The target is a bacterial YdhG-like domain-containing protein, with this sequence: MQSNAKNVTDYLEEVPAERKAALTQLHNLCCILLTSFEESMQYGGPCYSRDGEVEVGFASQKNFIGLYILRTDVMNAHRDLLKVKGVSVGKGCIRYSKPEKIDFKVVEMMLKATQESRGVIC

The starting design is a 65-residue minibinder: NNSSSSDYTRSEYLMMARMAFDSMGGNSESQLEEVREYLEQQGASDELIEEIIEMLEEDLEEMNN

Backbone model:
């Protein structure tokens, strides 16, 4: 059920074809913007940690693409921009019903904010 | 190979639980019970497990509305 891939490049080769472009773009943005973070495959998907705490993750899940952002100030600041049809916003998670529902401008804003955040981790 | 019993941080338990729940579909109470058992196996305290399960339940309610 969860991926056993050893690195994100291998993970991206095994995701469903219709999700691959979007997940690759998520990966690119994380690498470019989360410059203080260490990337790893954890819990079945790409995760980003700094100072011993995981803060960001994403994955092709059974019913949606999940983007997980655990800095509460980041999620609170962007929640209204995320509440659109086909996007479910929870505590520390964003669930996109289809890859075309991902607004990469908002994702970019959230990852930039995560890089600078000192807020409470969820 | 260091297969040590380790304490995960709170954020690691939350991400672990979130990804496990979502990998099953993220939409049913039986999946929440599986996540509870998983967190117990990973060494999370009962208090932390209750907090995480409550957060997942709140998300489940929002998705059903």

The site is a set of target strands and their flanking loops. Binder helix 1 lies across target Tyr43, Val54, Gly57, Tyr68 and Leu70, with Glu53 near one end and Gln61 near the other. Binder helix 3 meets target Gly90, Lys91 and Arg95.

Every structure and every change in binding here is computed, and none is measured. Each candidate is built on and compared with the parent, the best design so far, which at first is the starting design.

Is the candidate with E12S, G25A and M63F predicted to improve on the parent?

Prediction: No, it is a step backward. Binder Phe63 keeps methionine's contact with target Arg95 and adds Ser88, Val89, Gly90 and Cys93. However, binder Ser12 only grazes target Val54, where glutamate packs, and Ala25 loses glycine's light touch on the target's Lys62 loop. More contact in one place does not ensure a better design, and no single substitution can be blamed.

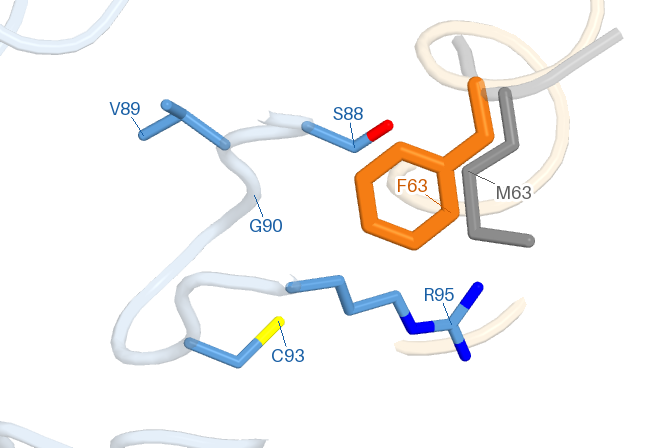
M63F beside target Ser88, Val89, Gly90, Cys93 and Arg95, with the old side chain gray, the new one orange and target residues blue. Dashes in these pictures mark polar contacts in a single prediction; the text follows the consensus of the predictions, so the two can differ.

Is M24F tolerated without loss of predicted affinity?

Prediction: No, modelled affinity drops. Binder Met24 only brushes target Lys62, and phenylalanine finds no lasting partner. Elsewhere, binder Glu12 gains a hydrogen bond to target Tyr43, and target Cys47 trades binder Met19 for Met15. These small shifts do not explain the loss.

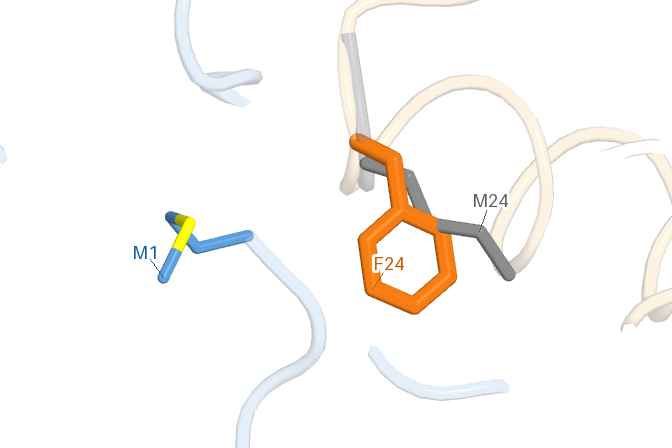
M24F, shown with target Met1.

What do R10E, E12R and M24F together do to target engagement?

Prediction: Engagement is expected to weaken. Binder Arg10 hydrogen-bonds to the backbone of target Cys122, whereas glutamate, which cannot donate such a bond, loses touch. Binder Arg12 rests on target Val54 just as Glu12 does. Since M24F is unfavorable alone, the charge reversals need not be the cause.

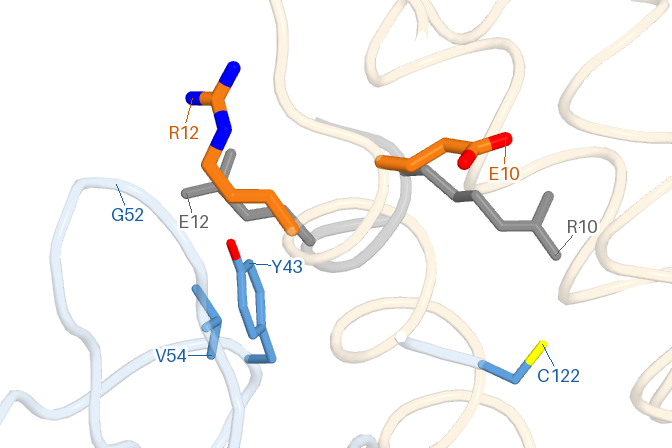
E12R and R10E with target Tyr43, Gly52, Val54 and Cys122.

Where does the G25K candidate stand relative to the parent?

Prediction: Behind it in computed binding. Binder Gly25 sits in a loop that skims target Lys62, Asn63 and Phe64. Lysine brings a positive charge close to that Lys62, and binder Leu14 loses its packing against target Leu70. Repulsion may contribute, as may the loss of glycine's backbone freedom, which would also fit the earlier candidate containing alanine.

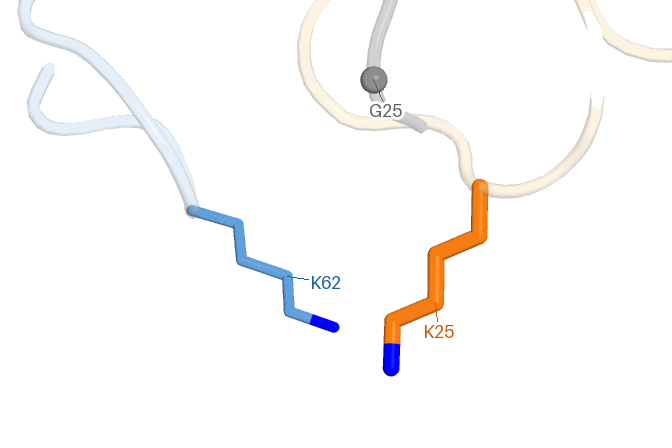
G25K near target Lys62, with the old binder laid onto the new pose.

Does F21D sacrifice predicted binding strength?

Prediction: Yes, strength is expected to fall. Binder Phe21, on helix 1, makes only glancing contact with target Arg95. Aspartate could in principle pair with that arginine, but it forms no stable contact. The interface offers little explanation; perhaps aspartate, a poor helix former, unsettles the binder itself.

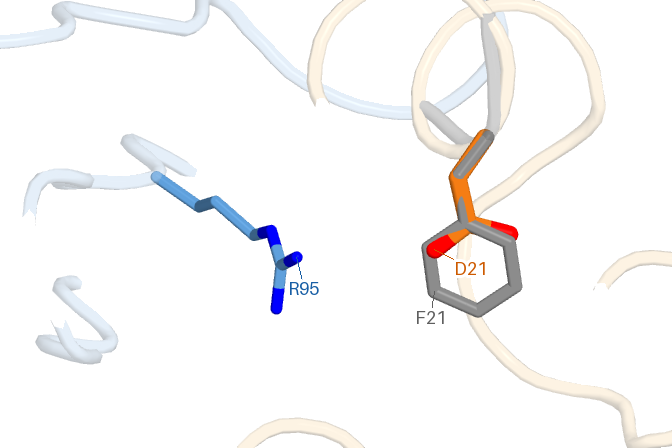
F21D, shown with target Arg95.

Should we expect M19V to be an improvement on the parent?

Prediction: No, it is a large step backward. Binder Met19 reaches from helix 1 to target Tyr43, Cys47, Gly57 and Tyr68. Valine keeps only Tyr68 of these, although its backbone hydrogen-bonds to target Gln61. A target glycine leaves room above the strand, and a long, flexible methionine probably fills that room where a short, branched valine cannot.

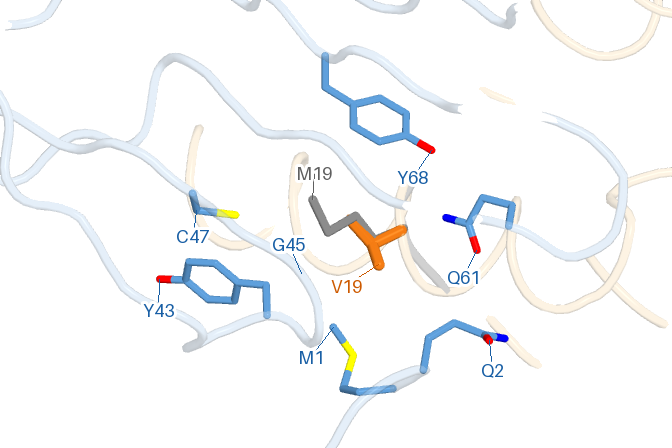
M19V among target Tyr43, Gly45, Cys47, Gln61 and Tyr68.

Can the binder take M19N, S23N and M24W without losing modelled affinity?

Prediction: No, affinity is predicted to decline. Binder Asn19 exchanges methionine's packing for hydrogen bonds to target Gln61 and the backbone of Tyr43 and Gly44. Binder Asn23 adds contact with target Met1 and a bond to the Gln2 backbone, while binder Trp24 stays peripheral. The new polar bonds apparently fail to replace nonpolar packing, though the substitutions are not separated here.

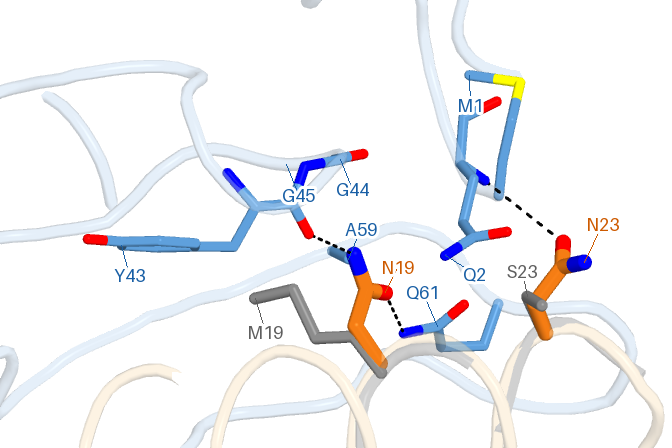
M19N and S23N with target Met1, Gln2, Tyr43, Gly44 and Gln61.

What consequence does E62F have for engaging the target?

Prediction: Probably none, as computed binding is about the same. Binder Glu62, on helix 3, hardly reaches target Val89 and Gly90, and phenylalanine does no more. A hydrophobic ring presumably offers little unless it has a surface to settle against. The parent stays.

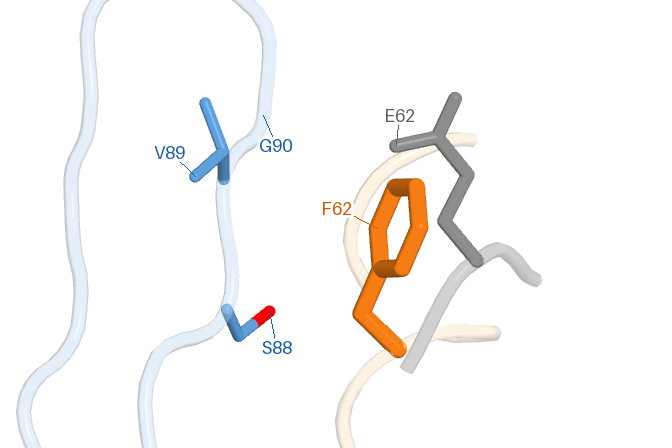
E62F near target Ser88, Val89 and Gly90.

How does the M63I candidate place against the parent?

Prediction: Level with it in modelled binding. Binder Met63 lies against target Arg95, while the shorter isoleucine just grazes it. That this makes little difference suggests the contact at the end of helix 3 is a minor one. Methionine is retained.

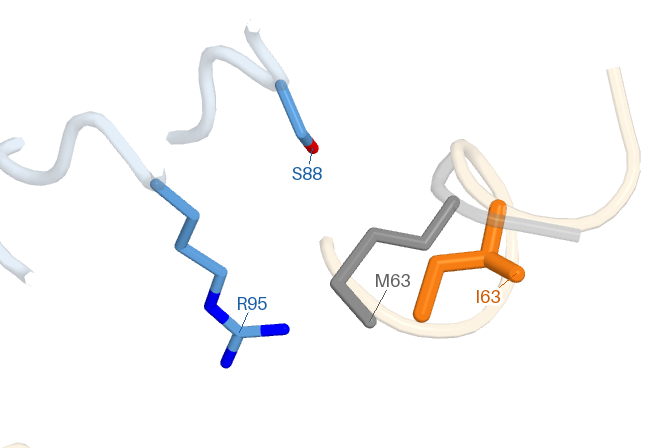
M63I with target Ser88 and Arg95.

Do S11T, L14V and R18H cost any computed binding strength?

Prediction: No, predicted strength is preserved. Binder Thr11 keeps serine's hydrogen bonds to target Glu53 and the Val54 backbone, and adds contact with Ile121. Binder Val14 holds target Leu70 but lets go of Cys122. Binder His18 still meets target Tyr68 and Cys93, shedding both arginine's bond to the Lys91 backbone and its like charge near Arg95. Gains and losses may cancel, and none of these substitutions is carried forward from this candidate.

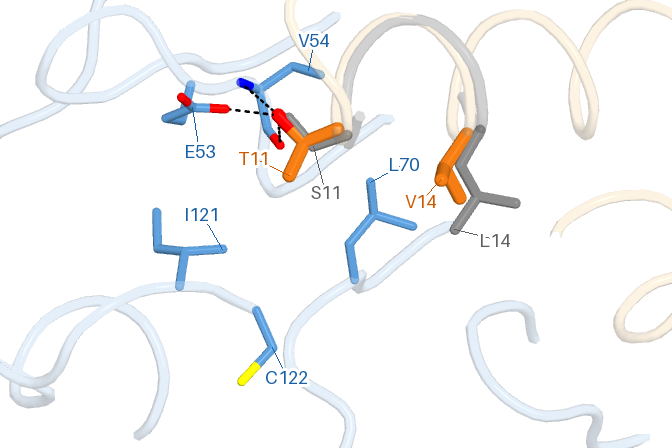
S11T and L14V with target Glu53, Val54, Leu70, Ile121 and Cys122.

Would M24I, G25K and D59A be predicted to better the parent?

Prediction: No, they set it far back. Binder Asp59 touches target Gly90 and hydrogen-bonds to the Lys91 backbone; alanine does neither. Binder Lys25 again sits near the like charge of target Lys62, and binder Ile24 is out of contact. G25K is already unfavorable alone, so the other substitutions probably deepen the loss, in unknown shares.

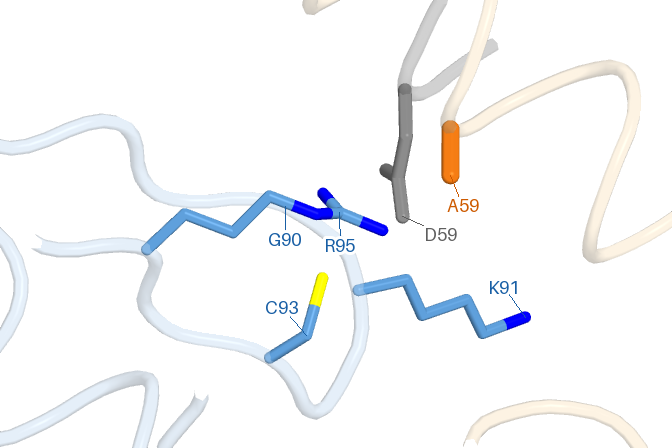
D59A with target Gly90, Lys91, Cys93 and Arg95.

Is D22H accepted with no drop in expected affinity?

Prediction: Yes, computed affinity is roughly unchanged. Like aspartate, binder His22 nestles against target Gln61, Phe64 and Tyr68 and hydrogen-bonds to that tyrosine. It gives up the salt bridge to target Arg95 and gains a backbone-to-backbone bond with Lys62. The salt bridge thus seems replaceable, but with no advantage gained, the parent keeps Asp22.

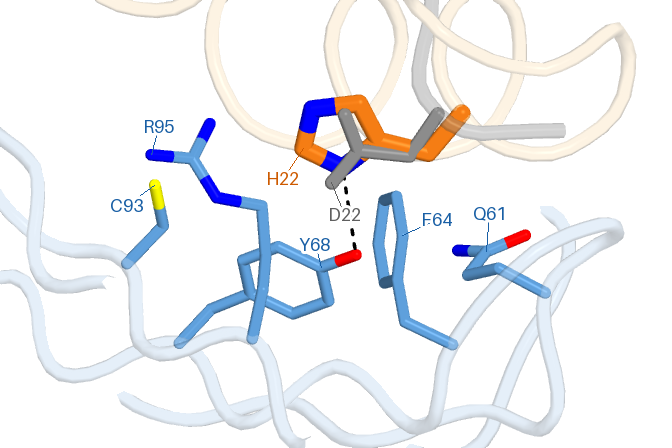
D22H among target Gln61, Phe64, Tyr68 and Arg95.

How should engagement respond to R10F, M15Y and D59S?

Prediction: It is modelled as much weaker. Binder Met15 spreads over target Tyr43, Val54, Val56, Gly57, Tyr68 and Leu70; tyrosine gains Cys47 but loses Val56 and Gly57. Binder Phe10 and Ser59 drop the bonds to the target backbone at Cys122 and Lys91, and binder Thr9 and Ser11 lose theirs to target Glu53. The rigid tyrosine may fit the strands poorly, but its effect is not isolated.

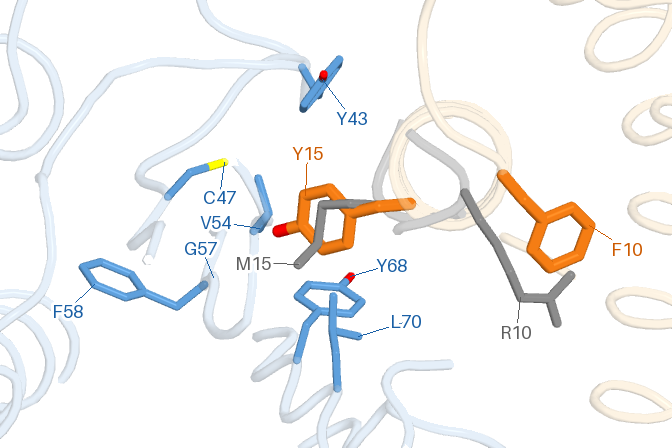
M15Y and R10F with target Tyr43, Cys47, Val54, Gly57, Tyr68 and Leu70.

Where does R18Y leave the binder relative to the parent?

Prediction: Ahead in predicted binding, so this candidate becomes the parent. Binder Arg18 lies on target Tyr68 and Cys93 and bonds to the Lys91 backbone, but holds its charge near Arg95. Tyrosine keeps that packing, extends it to target Leu70 and Gly92, and hydrogen-bonds to the Gly92 backbone instead. Histidine also removes the like charge, without a net gain in its combination, so the larger ring's fit and its hydroxyl probably matter. The gain comes even though binder Asp59 loses its contacts with target Gly90 and Lys91.

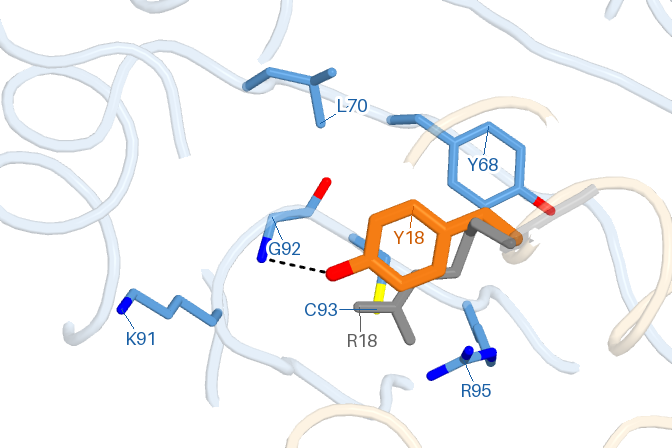
R18Y among target Tyr68, Leu70, Lys91, Gly92, Cys93 and Arg95.

Does N27S give up any modelled binding strength?

Prediction: No, strength is expected to hold. Binder Asn27 is a loop residue that scarcely meets target Asn63, and serine makes no persistent contact. There seems little here to lose or gain, and the parent, now carrying Tyr18, is unchanged.

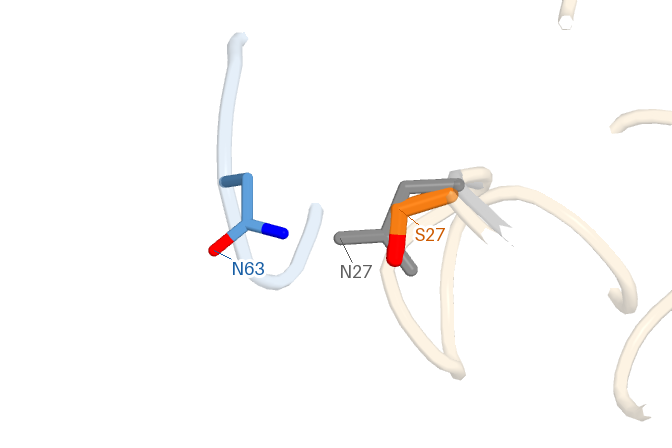
N27S, shown with target Asn63.

Is the candidate with L14V, A20Y and N65Q expected to surpass the parent?

Prediction: Yes, it is an improvement, and all three substitutions are carried forward. Binder Val14 touches target Leu70 and Cys122, as leucine does. Binder Tyr20, like alanine, only brushes target Gln2, and binder position 65 stays out of contact. Elsewhere, binder Asp59 regains target Gly90 and Lys91, and the binder's Gly26 backbone bonds to target Arg95, while its Gly25 loses a bond to target Asn63. The binder may settle differently, but the direct contacts do not explain the gain or single out a substitution.

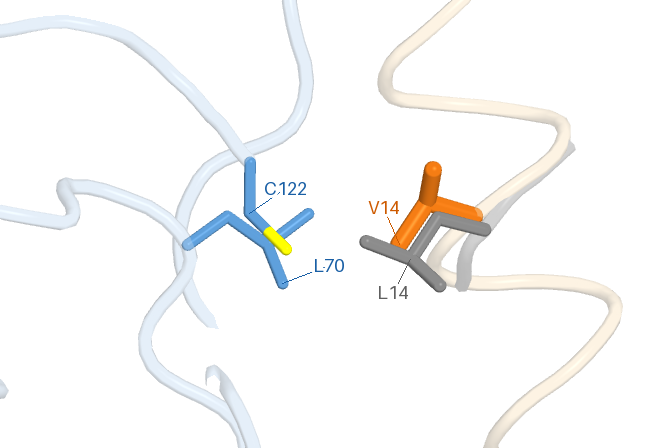
L14V beside target Leu70 and Cys122.

Are R10N, F21Y and D22T tolerated without loss of computed affinity?

Prediction: Yes, predicted affinity stays about the same, and the parent is kept. Binder Asn10 loses the bond to target Cys122, and binder Tyr21 remains at the fringe of target Arg95. Binder Thr22 lacks the salt bridge but hydrogen-bonds to target Gln61 and Tyr68, again suggesting that this position needs a hydrogen-bonding group more than a charge.

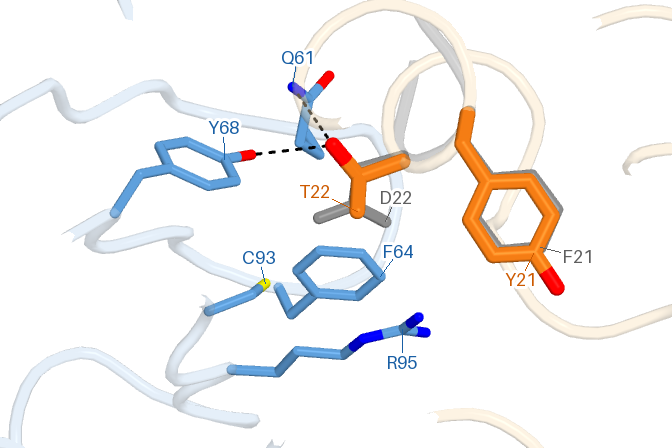
D22T and F21Y with target Gln61, Phe64, Tyr68 and Arg95.

The best design overall carries L14V, R18Y, A20Y and N65Q, and is predicted to bind far better than the start, with a confidently modelled interface: NNSSSSDYTRSEYVMMAYMYFDSMGGNSESQLEEVREYLEQQGASDELIEEIIEMLEEDLEEMNQ

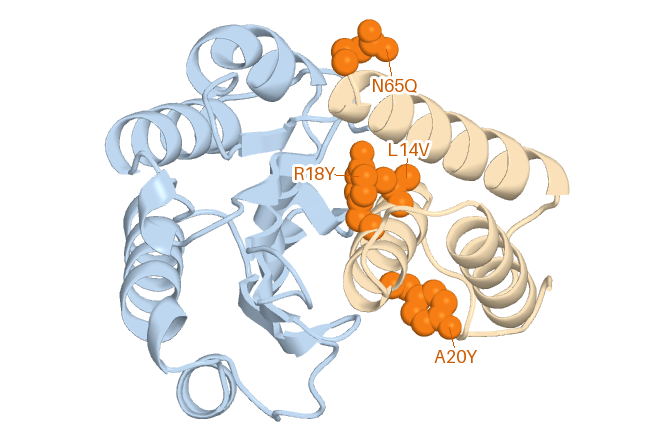
The final complex, with the target pale blue, the binder pale orange and side chains that differ from the start as orange spheres.

What, then, does this target want? The predictions favor a helix that lays a largely nonpolar face across its strands. Binder Met15 and Met19 supply long, flexible side chains around target Tyr43, Gly57 and Tyr68, with the clearest evidence at position 19. Binder Tyr18 adds a neutral ring against target Tyr68 and Leu70 and a bond to the Gly92 backbone, while valine suffices at binder position 14.

Around that core, the favored designs keep polar anchors: a small hydroxyl at binder position 11 for target Glu53, a hydrogen-bonding side chain at binder position 22 for target Tyr68 and, less certainly, binder Asp59 beside target Lys91. In the binder, the predictions argue against a short or polar residue at 19, aspartate at 21, phenylalanine at 24 and lysine in place of Gly25, and they urge caution with a bulky ring at 15.